The target was the HPt (histidine-containing phosphotransfer) domain-containing protein from Halarsenatibacter silvermanii.

Target sequence: MQLIFVNNFLRGDYMADDSAGEFVVNVDKDLKDLIPMFMENRSSDIGNFKEMLKNDNFDEIEELAHKIKGSGGSYGFDRMTELAREIEKAAECRNEDRIAELIAEFEEHLNKVEIVYE

Starting nanobody, numbered sequentially along the chain: QVQLQESGGGLVQPGGSLRLSCAASGDISSISFFGWYRQAPGHQRELVAVKPDDFNEEYTESVKGRFTISRDNARKMVYLQMNSLKPEDTAVYYCNAISISRDGGRQKVKHYWGQGTQVTVSS

Modelled complex:
Amino acid sequence: MQLIFVNNFLRGDYMADDSAGEFVVNVDKDLKDLIPMFMENRSSDIGNFKEMLKNDNFDEIEELAHKIKGSGGSYGFDRMTELAREIEKAAECRNEDRIAELIAEFEEHLNKVEIVYE
Amino acid sequence: QVQLQESGGGLVQPGGSLRLSCAASGDISSISFFGWYRQAPGHQRELVAVKPDDFNEEYTESVKGRFTISRDNARKMVYLQMNSLKPEDTAVYYCNAISISRDGGRQKVKHYWGQGTQVTVSS
Repeated sequence: MQLIFVNNFLRGDYMADDSAGEFVVNVDKDLKDLIPMFMENRSSDIGNFKEMLKNDNFDEIEELAHKIKGSGGSYGFDRMTELAREIEKAAECRNEDRIAELIAEFEEHLNKVEIVYE
Repeated sequence: QVQLQESGGGLVQPGGSLRLSCAASGDISSISFFGWYRQAPGHQRELVAVKPDDFNEEYTESVKGRFTISRDNARKMVYLQMNSLKPEDTAVYYCNAISISRDGGRQKVKHYWGQGTQVTVSS
């Protein structure tokens, strides 16, 4: 049975909430020791992104984003990996406004992430 | 099964350098991360550096810019280049390998450890 109401556009978007899964990261308990270092380094990366953007160092932003993209996938941080990929692409295009937007989103993700050890 | 053997530890003056080596034997194709831990007297073992197979290395803050982890898959070797050594770097250093695999849809994680090599930084 498929239910379609007057506000299907809003209800459809509302019921398909990918943002909840975006902030929950499941990590094997045997990787727990690596997580504090990983998170500390990502917090440092946010500061580095901001400084690089302030100085128009787009090649450095691209390089750092590429590294984060690789690291995020290893730990199961799928949303972080996607954000890093988008930052890398925006840096290739030297799209300053888009990079600033993505850095803010990356920072929000890092601040809100909830790690569940399984 | 993977076995790890460290070498290259020793006594060095502050500001000096050492290069630790870790020889891996067995089937390393399943290893996702190689790493180095250290344990100083009276302290818990702490992670120093990790090197994923396909991605860039990560370091604990206290060694950034001074230590470099690298791996040579062809030779089954992992290295830790330690520069600008400080007395607080004195510890037994352990090579670590982490296997991550999926069996029946479940993630399986296994750690392998070397026996350790002593690094002493003293004038």

All structures and binding effects described here were computed, not measured in a laboratory.

## Trial 1: position 109

Binder valine 109, a CDR3 residue resting against target Asp28, Asp30 and Leu31, was mutated to leucine. The variant and the starting design, which served as the reference, were predicted to bind about equally. Leucine kept valine's partners, suggesting that the extra carbon offered little, and was not retained.

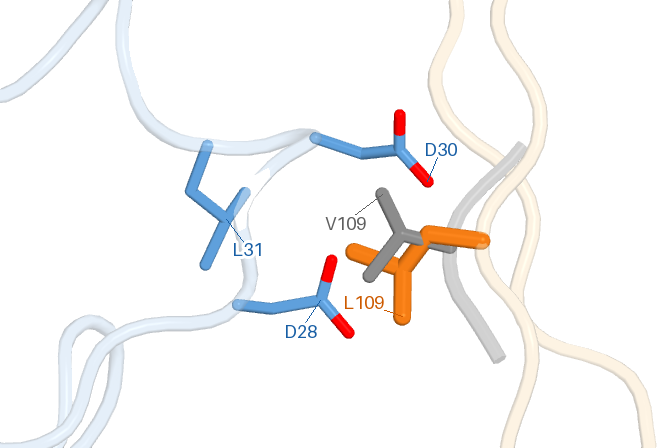
Valine 109 (old side chain, gray) to leucine (new, orange), with target Asp28, Asp30 and Leu31 (blue). Each close-up shows one of several predicted models, with close polar atoms joined by dashes; the text counts only contacts that most of the models share.

## Trial 2: positions 33 and 100

The binder mutations were phenylalanine 33 to glutamate (CDR1) and isoleucine 100 to threonine (CDR3). Phe33 had contacted target Leu34, Ser74 and Tyr75, and Ile100 target Leu31. Predicted binding was impaired, and the reference stood. The variant could not be placed reliably. Polar replacements probably suited this largely hydrophobic surface poorly, although their effects were not separated.

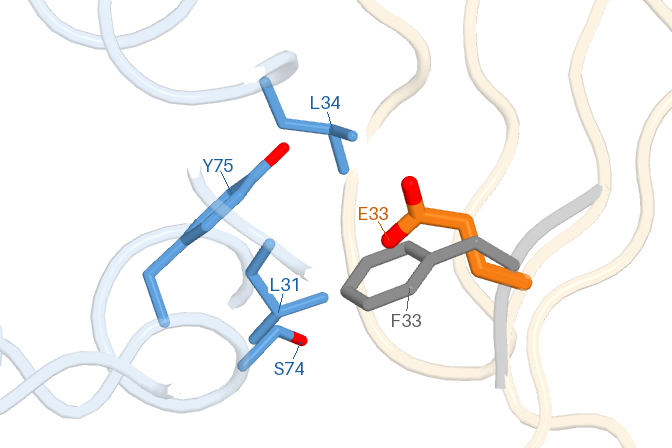
Phenylalanine 33 to glutamate, overlaid on the reference pose, with target Leu31, Leu34, Ser74 and Tyr75.

## Trial 3: positions 50 and 100

Binder valine 50 (CDR2), which touched target Met37, was mutated to tryptophan, and isoleucine 100, beside target Leu31, to tyrosine. With these mutations, the nanobody was modelled as a looser partner, and both were discarded. Its binding geometry was uncertain; either large ring may have crowded the interface.

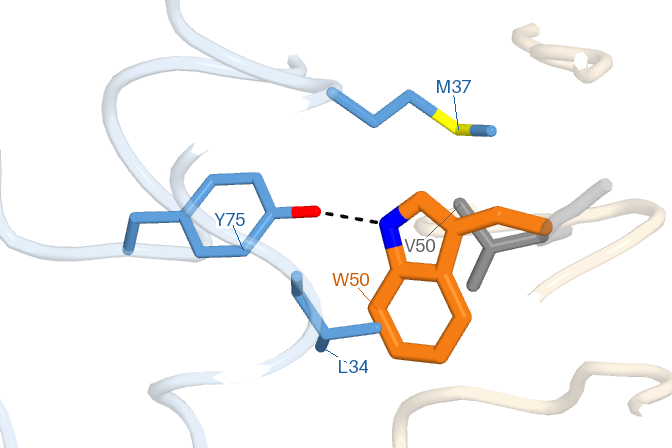
Valine 50 to tryptophan, with target Leu34, Met37 and Tyr75.

## Trial 4: position 52

Binder proline 52 in CDR2, which only grazed target Ser74, was mutated to valine. The variant was a stronger predicted binder and became the reference. Val52 settled against target Ser71 and Tyr75, and binder Asn56 gained a hydrogen bond to the target's Lys67 backbone. These gains apparently outweighed packing lost by binder Val50 and Phe55.

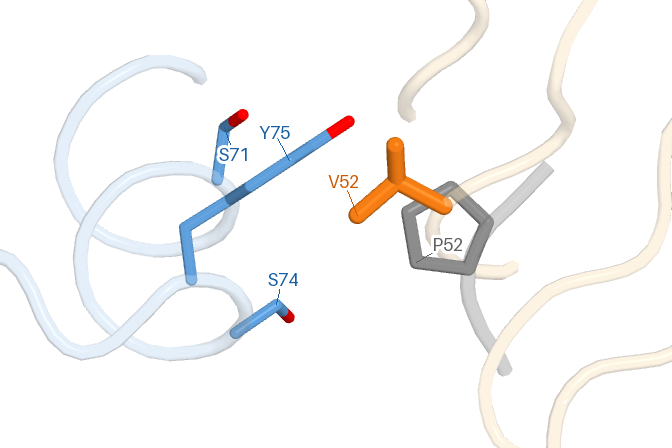
Proline 52 to valine, with target Ser71, Ser74 and Tyr75.

## Trial 5: position 111

Binder histidine 111 in CDR3, hydrogen-bonded to the backbone of target Asp30, was mutated to tyrosine. The computed grip loosened sharply, so histidine stayed. Tyrosine preserved the bond and added packing against Asp30, so the contacts did not explain the loss.

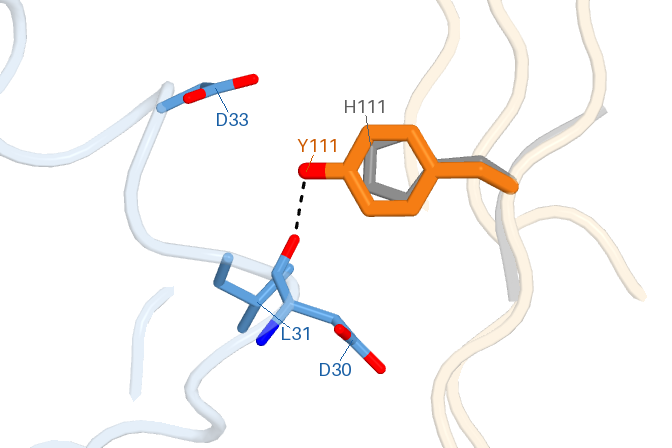
Histidine 111 to tyrosine, with target Asp30, Leu31 and Asp33.

## Trial 6: position 58

Binder glutamate 58 in CDR2 was mutated to aspartate. It had touched target Met37 and Phe38, hydrogen-bonded to Ser71 and formed a salt bridge with Arg42. The variant was predicted to bind far more tightly than the reference and replaced it. Asp58 kept the salt bridge and lay against target Met37 and Asn41, while the backbone of binder Tyr59 gained a hydrogen bond to Asn41. The shorter acid may have paired with the arginine in a less crowded geometry.

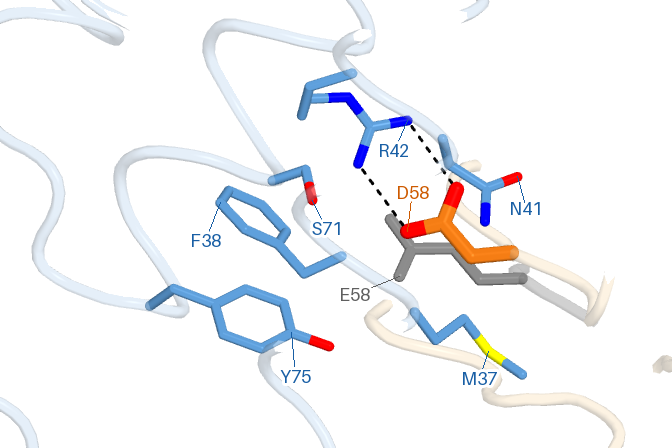
Glutamate 58 to aspartate, with target Met37, Phe38, Asn41, Arg42 and Ser71.

## Trial 7: position 109

Binder valine 109, still against target Asp28, Asp30 and Leu31, was mutated to proline. Essentially no change in predicted binding followed, and valine was kept. Proline made the same contacts, suggesting, as leucine had, that various modest nonpolar side chains fitted here.

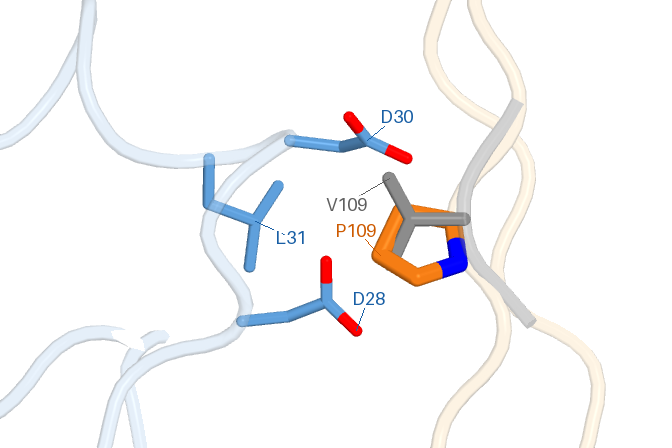
Valine 109 to proline, with target Asp28, Asp30 and Leu31.

## Trial 8: positions 58 and 109

The binder mutations were aspartate 58 to glutamine and valine 109 to arginine. Asp58 had engaged target Met37, Asn41 and Arg42, and Val109 target Asp28, Asp30 and Leu31. Together they made the nanobody a far looser predicted partner, and neither was kept. No dependable model of the complex emerged. Neutral glutamine could not form the Arg42 salt bridge, and arginine may have been too bulky despite the nearby acids, but either could have been responsible.

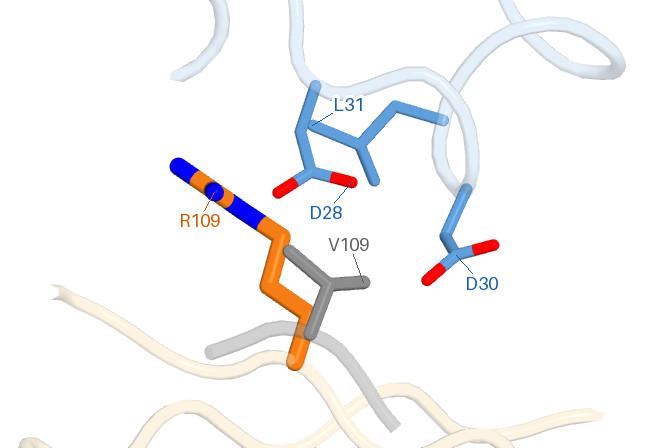
Valine 109 to arginine, overlaid on the reference pose, with target Asp28, Asp30 and Leu31.

## Trial 9: positions 55 and 56

In the binder's CDR2, phenylalanine 55 was mutated to proline and asparagine 56 to serine. Phe55 had brushed target Lys67; Asn56 had touched target Lys67 and Ser71 and hydrogen-bonded to the lysine's backbone. In predicted binding, the variant was about level with the reference, which remained. Pro55 met target His66 and Lys67, and Ser56 preserved the hydrogen bond, perhaps explaining the tolerance.

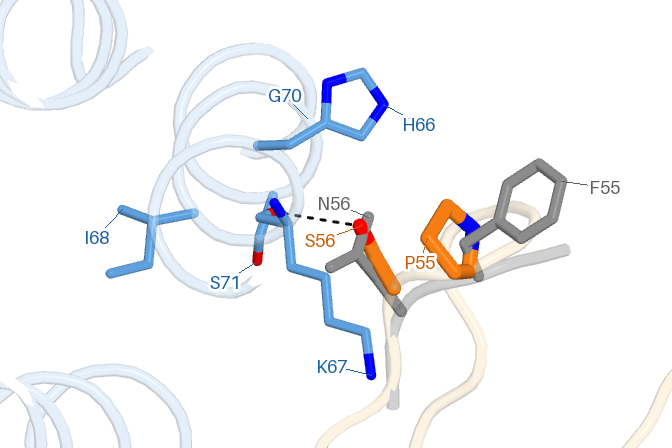
Phenylalanine 55 to proline and asparagine 56 to serine, with target His66, Lys67 and Ser71.

## Trial 10: position 59

Binder tyrosine 59 in CDR2, whose backbone hydrogen-bonded to target Asn41, was mutated to glutamine. The modelled grip loosened, and the mutation was dropped. The backbone bond survived and binder Val50 and Thr60 gained packing, but binder Lys64 lost its hydrogen bond to target Asn41. The tyrosine ring may have helped position its neighbors.

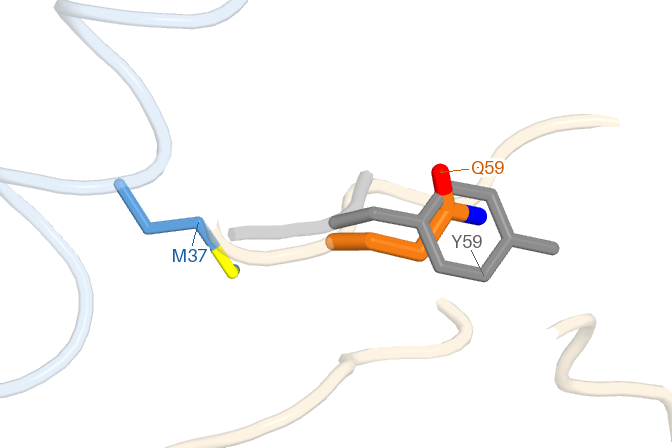
Tyrosine 59 to glutamine, with target Met37.

## Trial 11: position 107

Binder glutamine 107 in CDR3, in marginal contact with target Asp28, was mutated to asparagine. Variant and reference were expected to bind similarly, so glutamine stayed. Asparagine also only skimmed Asp28, consistent with a peripheral position.

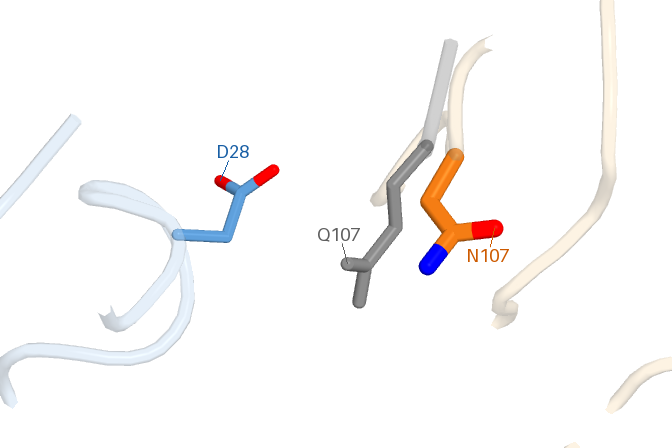
Glutamine 107 to asparagine, with target Asp28.

## Trial 12: positions 52 and 107

Binder valine 52, then resting on target Tyr75, was mutated to tyrosine, and glutamine 107, near target Asp28, to arginine. Predicted binding was enhanced, and both mutations entered the reference. Tyr52 packed against target Ser71 and Tyr75 and hydrogen-bonded to the latter, whereas Arg107 made only glancing contacts. Packing elsewhere was partly lost and partly gained. Tyrosine's ring and hydroxyl offered a plausible explanation, but neither mutation was tested alone.

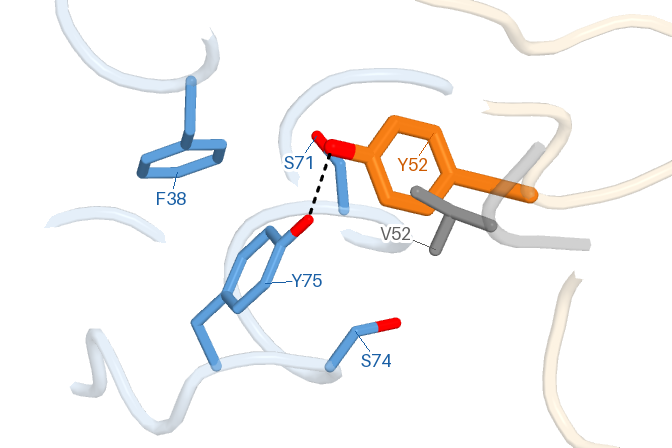
Valine 52 to tyrosine, with target Phe38, Ser71, Ser74 and Tyr75.

## Trial 13: position 50

Binder valine 50, in contact with target Met37, was mutated to arginine. This made the nanobody a looser partner in the prediction, and valine was retained. Arg50 lay against target Leu34 instead, and binder Phe33 exchanged target Leu34 and Tyr75 for Ser74. The long, charged side chain probably disturbed hydrophobic packing, despite a new hydrogen bond between binder Tyr37 and target Asp33.

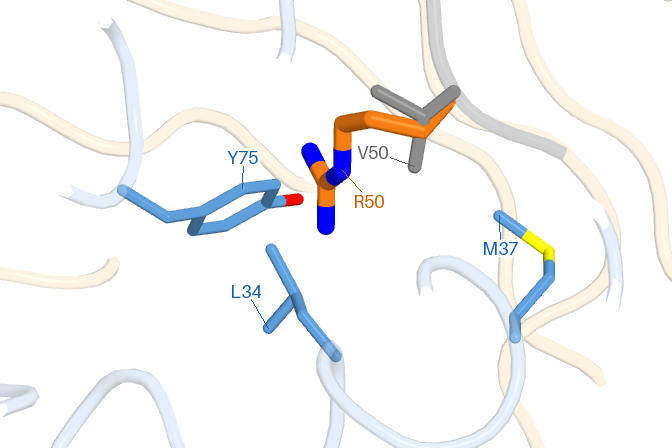
Valine 50 to arginine, with target Leu34, Met37 and Tyr75.

## Trial 14: position 58

Binder aspartate 58, touching target Asn41 and salt-bridged to Arg42, was mutated back to glutamate. The variant was a weaker predicted binder than the reference and was set aside. Its contacts were unchanged and gave no explanation, but the result agreed with trial 6 in favoring the shorter acid.

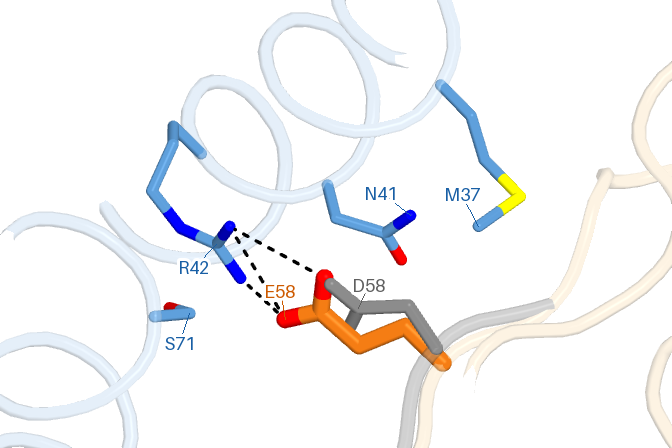
Aspartate 58 to glutamate, with the reference overlaid on the variant's pose beside target Met37, Asn41, Arg42 and Ser71.

## Trial 15: positions 52 and 98

The binder mutations were tyrosine 52 to serine and isoleucine 98 to tyrosine. Tyr52 had engaged target Ser71 and Tyr75, while Ile98 in CDR3 had lightly touched target Leu31 and Leu34. The predicted grip loosened greatly, and the reference stood. Ser52 merely grazed target Ser74, while Tyr98 pressed against both leucines. Losing the ring and hydrogen bond at position 52 was a likely cause, though harm from Tyr98 could not be excluded.

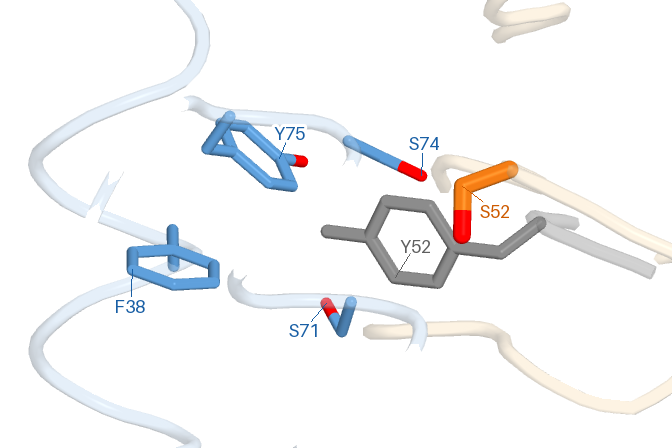
Tyrosine 52 to serine, with target Phe38, Ser71, Ser74 and Tyr75.

## Final design and target preferences

The best design came from trial 12 and was predicted to bind far better than the start, with a confidently modelled interface. Its net mutations were proline 52 to tyrosine, glutamate 58 to aspartate and glutamine 107 to arginine.

Final sequence: QVQLQESGGGLVQPGGSLRLSCAASGDISSISFFGWYRQAPGHQRELVAVKYDDFNEDYTESVKGRFTISRDNARKMVYLQMNSLKPEDTAVYYCNAISISRDGGRRKVKHYWGQGTQVTVSS

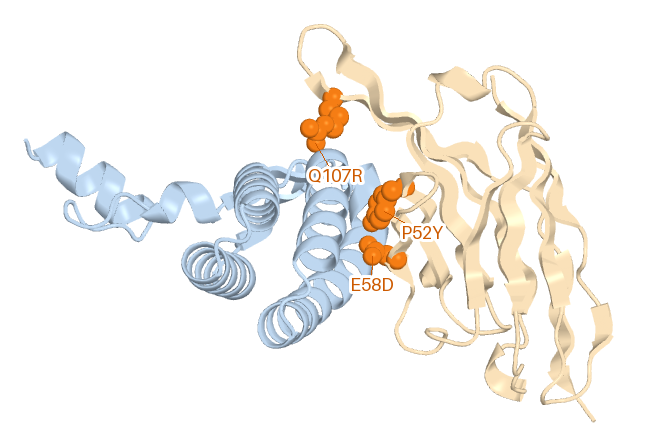
The final complex, with the target pale blue, the binder pale orange and side chains differing from the start as orange spheres.

The predictions most clearly favored a short acid at binder position 58, facing target Arg42, and a side chain at 52 able to pack against target Ser71 and Tyr75, with tyrosine doing best in combination with Arg107. They also supported keeping hydrophobic binder Phe33, Val50 and Ile100, which with framework Leu47 covered target Leu31, Leu34 and Met37. Binder Tyr59 and His111 were preferred to the replacements tried. Leucine or proline at 109, asparagine at 107 and the pair Pro55 and Ser56 were tolerated. The predictions argued against lengthening the acid at 58 or placing arginine at 50 and, less certainly because mutations were paired, against neutralizing 58, shrinking 52, or adding polarity or bulk over the hydrophobic patch.